Antibody Fv designs against a cyanobacterial HTH cro/C1-type domain

A lone methionine sits at the end of a helix in this site, among leucines, isoleucines and charged side chains. The target is an HTH cro/C1-type domain-containing protein from Cyanobacteriota, possibly one domain of it. All structures and outcomes here are computed predictions, not experimental measurements.

Target sequence: MSIHKQIINQPEIGQFIYEIRLVMGLTQEELAIILGVTLPTVNRWENGHNKPSKLAVQQIEVLVEKLGEKGQKILAKYHLAT

Starting Fv: VH: DVQLQESGPGLVKPSQSLSLTCSVTGYVGDEPDWWNWIRQFPGNKLEWMGYIGFDGGTDYNPSLKNRVSITRDTSKNQFFLKLNSVTAEDTARYYCTRRTPTESYWGQGTLVTVSA VL: DIVMTQSQKFMSTSVGDRVSITCKASQNIDNYLAWYQQKPGQSPKLLIYSASYRFTGVPDRFTGSGSGTDFTLTINNMKSEDLADYFCQQQKNNVRTFGAGTKLELK

The two are predicted to dock like this:
Amino acid sequence: MSIHKQIINQPEIGQFIYEIRLVMGLTQEELAIILGVTLPTVNRWENGHNKPSKLAVQQIEVLVEKLGEKGQKILAKYHLAT
Amino acid sequence: DVQLQESGPGLVKPSQSLSLTCSVTGYVGDEPDWWNWIRQFPGNKLEWMGYIGFDGGTDYNPSLKNRVSITRDTSKNQFFLKLNSVTAEDTARYYCTRRTPTESYWGQGTLVTVSA
Amino acid sequence: DIVMTQSQKFMSTSVGDRVSITCKASQNIDNYLAWYQQKPGQSPKLLIYSASYRFTGVPDRFTGSGSGTDFTLTINNMKSEDLADYFCQQQKNNVRTFGAGTKLELK
Repeated sequence: MSIHKQIINQPEIGQFIYEIRLVMGLTQEELAIILGVTLPTVNRWENGHNKPSKLAVQQIEVLVEKLGEKGQKILAKYHLAT
Repeated sequence: DVQLQESGPGLVKPSQSLSLTCSVTGYVGDEPDWWNWIRQFPGNKLEWMGYIGFDGGTDYNPSLKNRVSITRDTSKNQFFLKLNSVTAEDTARYYCTRRTPTESYWGQGTLVTVSA
Repeated sequence: DIVMTQSQKFMSTSVGDRVSITCKASQNIDNYLAWYQQKPGQSPKLLIYSASYRFTGVPDRFTGSGSGTDFTLTINNMKSEDLADYFCQQQKNNVRTFGAGTKLELK
């Protein structure tokens, strides 16, 4: 599954990131630490102000895979499941 | 299974430092994790004291006024709490916890009494 | 700091009842709310995270709801093993504040 190979526009990618973060039980700051970005960057993604980089999307894919079925349900909601 | 065990002195005199160790046994996965200290006062009030994260970063409850430090020794699977300048108000049961995106573990807690 | 208020310190209930425990935040915390269960002599255990997600192994009779400032933990079909203290915790900011707790008791 390669989310980074799909064209996902705002606001959908921000909503997806928000929901994945909630399923992980993370704050925006904690997700920022995991992804190696700043807190404002995660905030801007979730609020639809800019798109995550290819690297950030790849890191998010790894996290989604670790969520198992919970992650797959969210992927299906945003039409990202295979 | 992962298990957490707090250890340290159960009695500490006022103005001294409280030092606790959290020892970790069992499989610790490769997920990003945060290692917390949380204490429970007489009367059951819970207080988050701080954490050390997988990246070595720390964050502390500002109410502790820089009295607290949390460190870890990854070679021994241990992490540590130091609380300086204790008073009777620091009497509590102290828990160490591990949180990941998929896991939440708490130790059994260790009672620390601060008394002359 | 964000103050978490659990207005009911004690709640009397019976096996089989539907029980609702409330928690109010002093300011908006979005969905950054967890519920913990603590039985006598045990450490707290995570029940609900992100306001409404059950943690692994938590029976589906436990449900969390709410967002913003008003949150509810509901236990459907109350069982004797559910007699415990219940705490909410906000994780919106660095000070991860707990409510004072609600103790469930038998009538």

H: and L: mark the binder's heavy and light chains, each numbered sequentially, and unprefixed residues are the target's. Each design is built on and compared with the reference, the best design so far, initially the starting Fv.

1. H:Pro32Lys replaces a CDR-H1 proline that rests against Ile34. The edit is predicted to be harmful. The variant cannot be placed reliably on the target, but a long, charged side chain plausibly suits this nonpolar contact less well than a compact ring.

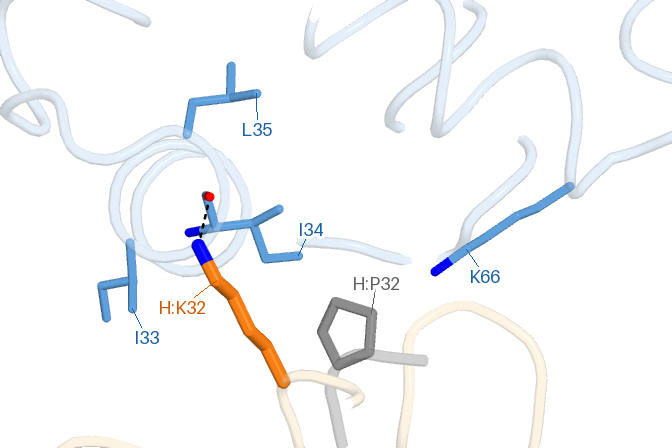
H:Pro32Lys with Ile33, Ile34, Leu35 and Lys66; close-ups show the old side chain in gray, the new one in orange and target residues in blue. In every panel, a dashed line is a polar contact in that particular model; only those that persist from model to model count as bonds in the text.

2. H:Arg99Ser + L:Asn31Trp changes an arginine that grazes Met24 and Gly25, and an asparagine that hydrogen-bonds to Tyr18 and touches Leu22. This is a poorer predicted binder. Its pose is uncertain, and either edit could be responsible.

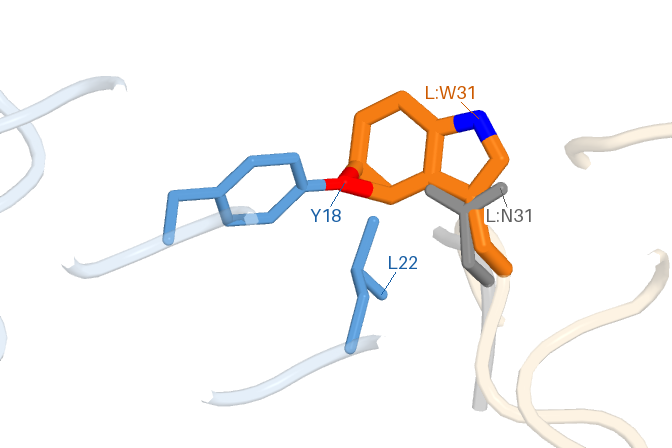
L:Asn31Trp with Tyr18 and Leu22.

3. H:Arg99Lys + L:Tyr53His + L:Arg96Thr alters the same CDR-H3 arginine, a tyrosine lying against Leu22 and Val23, and an arginine salt-bridged to Glu30. The modelled interaction gets weaker. No dependable pose emerges, although threonine's inability to supply the salt bridge is one possible cause.

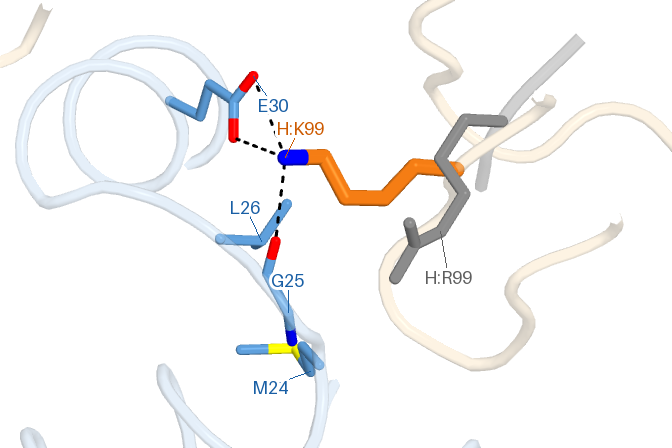
H:Arg99Lys with Met24, Gly25, Leu26 and Glu30.

4. L:Tyr53Arg changes only the CDR-L2 tyrosine over Leu22 and Val23. It is predicted to destabilize the complex. The new contacts are unresolved, but these aliphatic residues probably prefer an aromatic face to a flexible, charged neighbor.

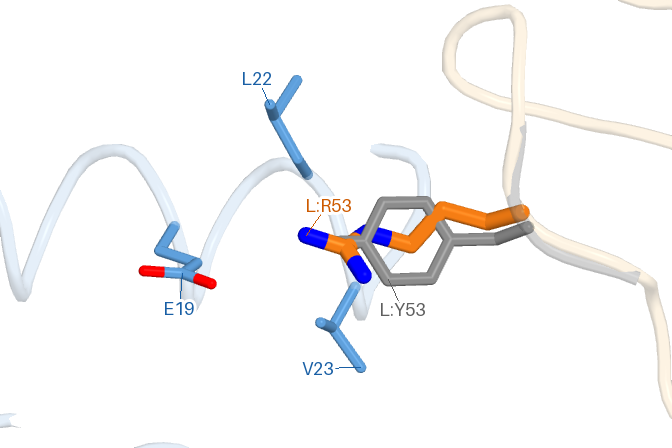
L:Tyr53Arg laid onto the reference pose, with Glu19, Leu22 and Val23.

5. H:Asp30Glu + H:Asp55Ile + L:Ser50Gly affects, respectively, a salt bridge to Lys66, a glancing contact with Ile33 and a hydrogen bond to the Leu22 backbone. The combination is predicted to be deleterious. Glycine lacks serine's hydroxyl, which may matter, but without a trustworthy pose the cause stays open.

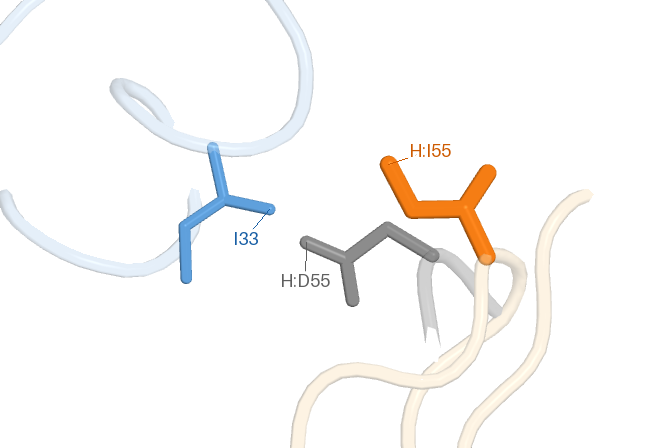
H:Asp55Ile laid onto the reference pose, with Ile33.

6. L:Arg54Phe replaces a CDR-L2 arginine that just reaches Lys70. The result is a poorer predicted binder, so the starting Fv remains the reference. The variant's placement is uncertain, and so faint an original contact does not explain the loss.

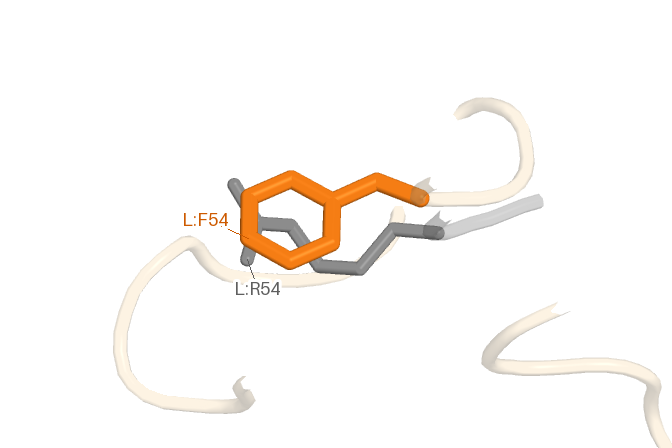
L:Arg54Phe, with no target residue near enough to draw.

7. L:Asn31His + L:Gln91Lys changes the asparagine at Tyr18 and Leu22, and a CDR-L3 glutamine that brushes Thr27. The modelled interaction gets much stronger, and this becomes the reference. L:His31 keeps the asparagine's contacts, while L:Lys91 lies along Thr27, hydrogen-bonds to the Gly25 backbone and forms a salt bridge with Glu30. Elsewhere, L:Asn94 gains a hydrogen bond to Glu29 and H:Trp34 loses Leu26. Lysine's reach and charge appear well suited to a backbone carbonyl beside an acidic side chain, though neither edit is tested alone.

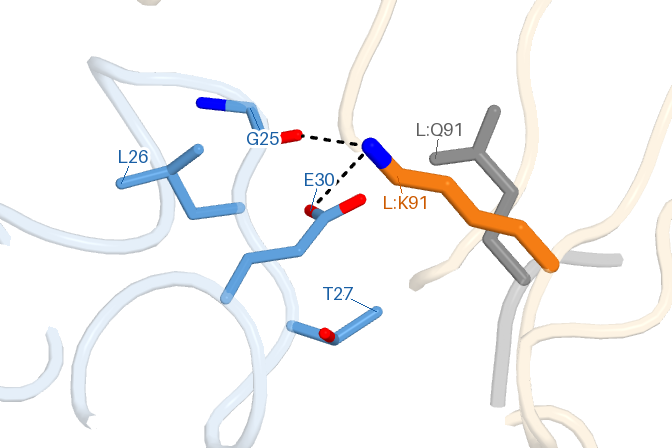
L:Gln91Lys with Gly25, Leu26, Thr27 and Glu30.

8. H:Phe54Lys + H:Pro101Leu + L:Tyr53Arg replaces a phenylalanine on Ile33 and Ile34, a proline on Met24, and the tyrosine on Leu22 and Val23. Together they are predicted to be very harmful. No reliable pose is found. Putting charges against nonpolar patches is a likely cause, so the leucine cannot be judged separately.

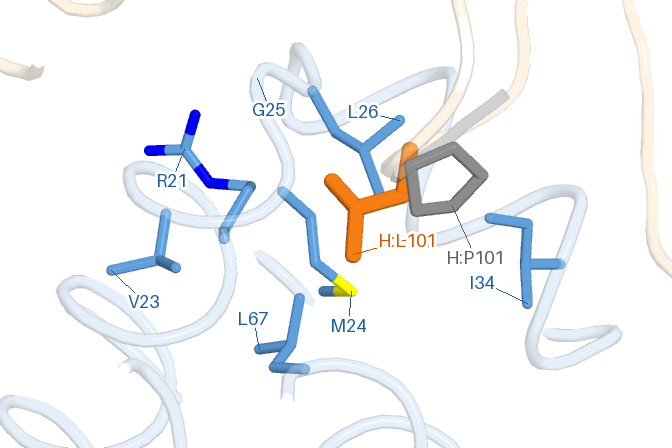
H:Pro101Leu laid onto the reference pose, with target residues including Met24, Leu26, Ile34 and Leu67.

9. H:Pro101Ile changes just the CDR-H3 proline that touches Met24. The edit is predicted to be beneficial and is carried forward. Isoleucine keeps Met24 and also reaches Leu26, Leu63, Lys66 and Leu67, probably filling a largely hydrophobic hollow that proline leaves open. H:Glu31 gains a salt bridge to Lys66 and H:Trp34 regains Leu26, while L:Asn94 loses its bond to Glu29.

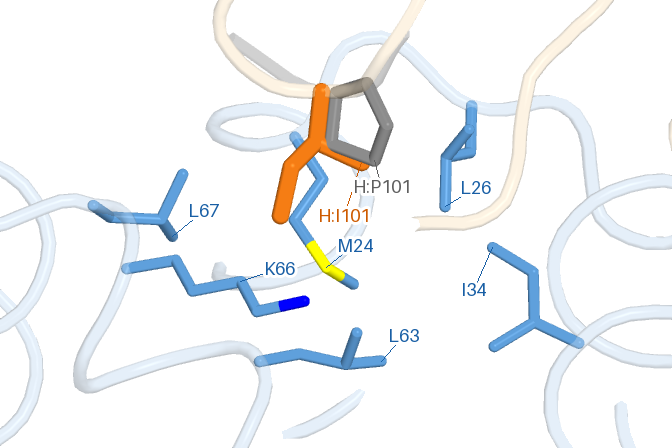
H:Pro101Ile with Met24, Leu26, Ile34, Leu63, Lys66 and Leu67.

10. H:Glu31Arg + L:Arg54Asp reverses the charges of the glutamate paired with Lys66 and of an arginine whose backbone now hydrogen-bonds to Lys70. The pair is predicted to destabilize the complex greatly. L:Asp54 keeps the backbone bond, but H:Arg31 puts positive charge beside Lys66, and H:Ile101 loses Leu63. Repulsion in place of a salt bridge is the likeliest explanation, although the light-chain edit may contribute.

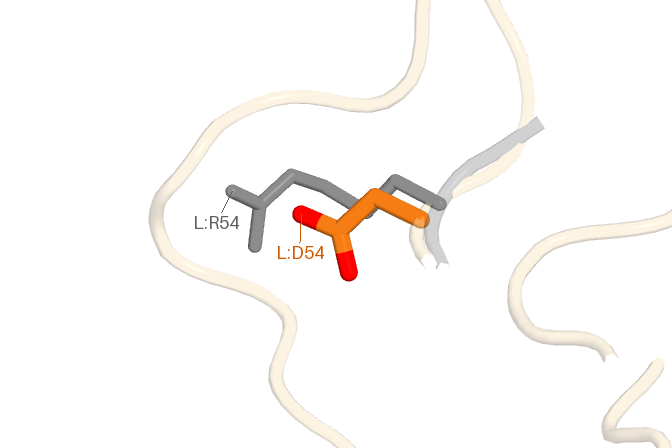
L:Arg54Asp, with no target residue near enough to draw.

11. H:Ile101Tyr + L:Tyr32Phe changes the isoleucine in the Met24 hollow and a CDR-L1 tyrosine that hydrogen-bonds to Arg21 and touches Thr27. This is a far poorer predicted binder. H:Tyr101 contacts only Met24 and Lys66, and L:Phe32 lies against Tyr18, Arg21 and Leu22 without the hydrogen bond. The H:Glu31 salt bridge goes and H:Asp59 nears the like-charged Glu29, though L:Asn94 gains a bond to Thr27. Both a ring ill-fitted to the hollow and the missing light-chain hydroxyl may be costly.

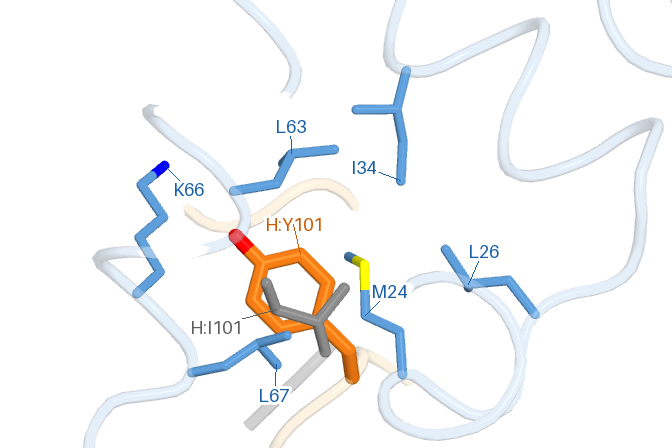
H:Ile101Tyr with Met24, Leu26, Ile34, Leu63, Lys66 and Leu67.

12. H:Ile101Val + L:Tyr53Phe + L:Phe55Val edits the same isoleucine, the tyrosine on Leu22 and Val23, and a phenylalanine that skims Lys70. The modelled interaction gets much weaker. H:Val101 retains only Met24, L:Phe53 preserves the tyrosine's contacts, and L:Val55 makes no lasting contact. Valine seems too short to reach the hollow's leucines, though its effect is not isolated.

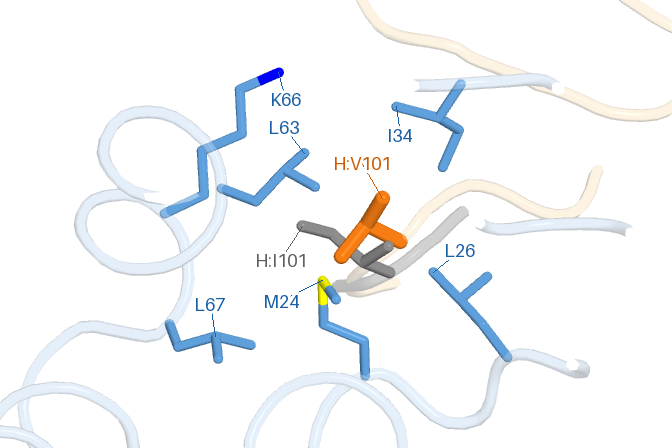
H:Ile101Val with Met24, Leu26, Ile34, Leu63, Lys66 and Leu67.

13. L:Tyr53Arg + L:Thr56Val replaces the tyrosine on Leu22 and Val23 and a threonine in marginal contact with Lys70. The edits are predicted to be deleterious. L:Arg53 keeps Val23 but loses Leu22, L:Val56 has no consistent partner, and H:Asp55 comes off Ile33. As in design 4, the ring appears to cover this patch better than arginine does.

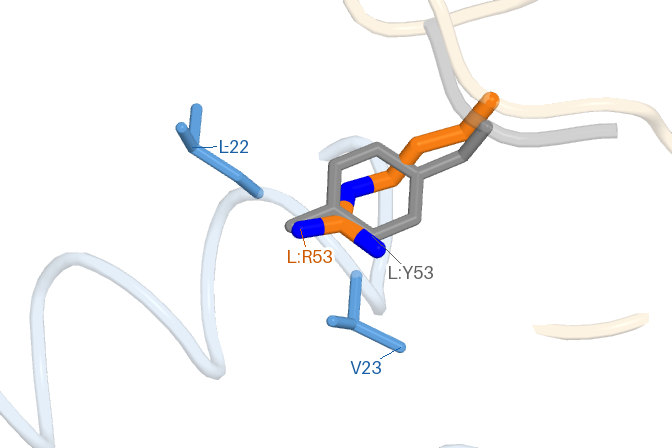
L:Tyr53Arg with Leu22 and Val23.

14. H:Phe54Leu + L:Tyr32Gly + L:Asn94Asp changes the phenylalanine on Ile33 and Ile34, the tyrosine at Arg21 and Thr27, and an asparagine lightly touching Thr27, Glu29 and Glu30. The set is predicted to be strongly harmful. H:Leu54 holds only Ile33, L:Gly32 loses steady contact, and both L:Asp94 and H:Asp59 sit near Glu29. The H:Glu31 salt bridge disappears, as do the contacts of H:Asp55 with Ile33 and H:Ile101 with Leu63. Lost packing and repulsion between acids probably combine.

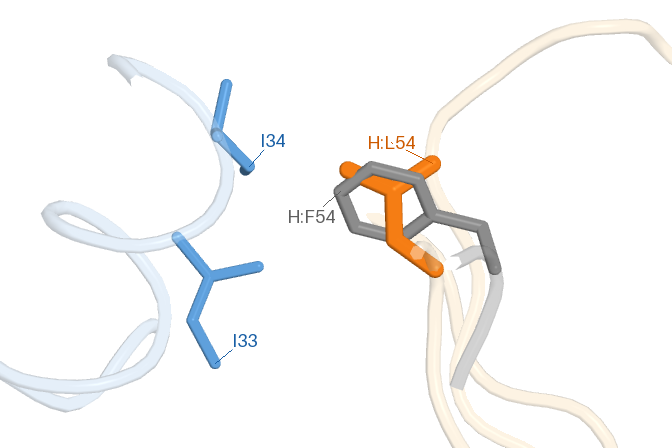
H:Phe54Leu with Ile33 and Ile34.

15. H:Trp34Phe + H:Gly57Ser + H:Asp59Leu replaces a tryptophan against Leu26, Glu30 and Ile34, and two CDR-H2 residues without persistent target contacts. This is a better predicted binder and becomes the reference. H:Phe34 meets Glu30, Ile33 and Ile34, H:Ser57 grazes Ile33, and H:Leu59 has no regular partner. L:Asn94 gains hydrogen bonds to Thr27 and Glu29, and H:Glu31 settles against Lys66, while H:Phe54 leaves Ile33 and Ile34 and L:His31 loses its bond to Tyr18. The smaller ring may let the interface resettle, and removing an acid that can approach Glu29 may help, but the contributions cannot be separated.

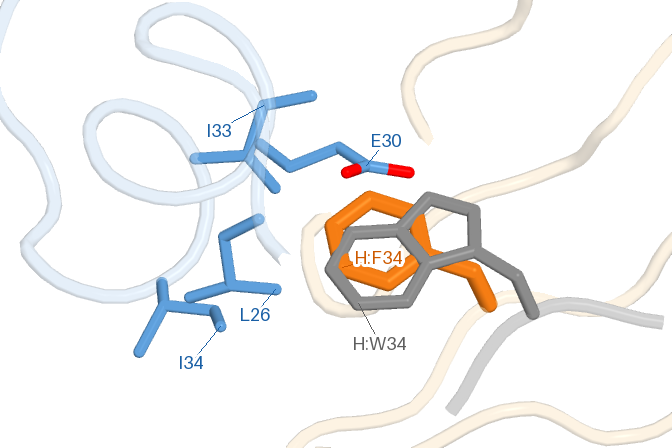
H:Trp34Phe with Leu26, Glu30, Ile33 and Ile34.

16. H:Thr102Ile changes a CDR-H3 threonine resting on Lys66. The edit is predicted to be roughly neutral and is not kept. Isoleucine only brushes Lys66, suggesting that extra nonpolar bulk finds little to cover here.

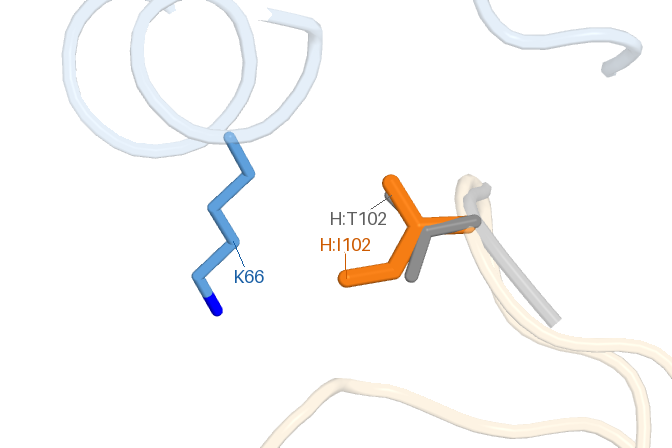
H:Thr102Ile with Lys66.

The best overall is design 15, a far better predicted binder than the start, with a confidently modelled interface. It carries H:Trp34Phe + H:Gly57Ser + H:Asp59Leu + H:Pro101Ile + L:Asn31His + L:Gln91Lys.

Final Fv: VH: DVQLQESGPGLVKPSQSLSLTCSVTGYVGDEPDFWNWIRQFPGNKLEWMGYIGFDGSTLYNPSLKNRVSITRDTSKNQFFLKLNSVTAEDTARYYCTRRTITESYWGQGTLVTVSA VL: DIVMTQSQKFMSTSVGDRVSITCKASQNIDHYLAWYQQKPGQSPKLLIYSASYRFTGVPDRFTGSGSGTDFTLTINNMKSEDLADYFCQQKKNNVRTFGAGTKLELK

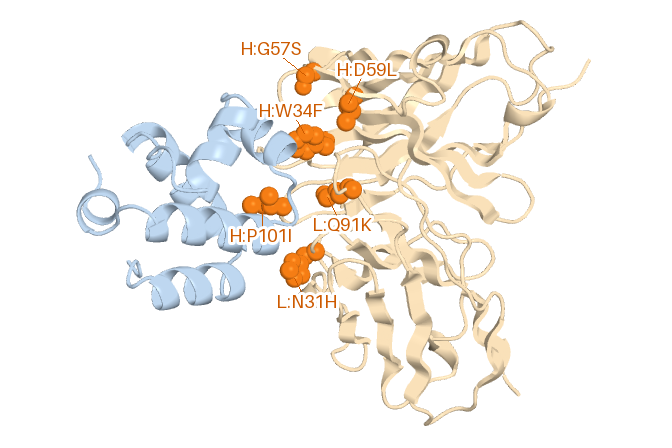
The final complex, with the target in pale blue, the binder in pale orange and side chains that differ from the start as orange spheres.

The predictions favor a binder that fills the hollow formed by Met24, Leu26, Leu63, Lys66 and Leu67. H:Ile101 does this and is the only gain traced to a single edit. Leucine, tyrosine and valine appear there only alongside other edits, in poorer predicted binders. The other nonpolar patches appear to suit aromatic rings, with L:Tyr53 over Leu22 and Val23, and H:Phe34 against Ile33 and Ile34.

Around these patches, the favored pattern offers Glu30 positive charge from L:Lys91 and L:Arg96, and keeps the acidic H:Glu31 beside Lys66. Neutral polar side chains supply hydrogen bonds: L:Asn94 to Thr27 and Glu29, L:Tyr32 to Arg21, L:Tyr49 to Lys70 and the Val23 backbone, and L:Ser50 to the Leu22 backbone. The predictions argue against acids near Glu29, positive charge beside Lys66, lysine in place of H:Pro32 and arginine in place of L:Tyr53. They also favor keeping L:Arg54, although its contacts do not show why.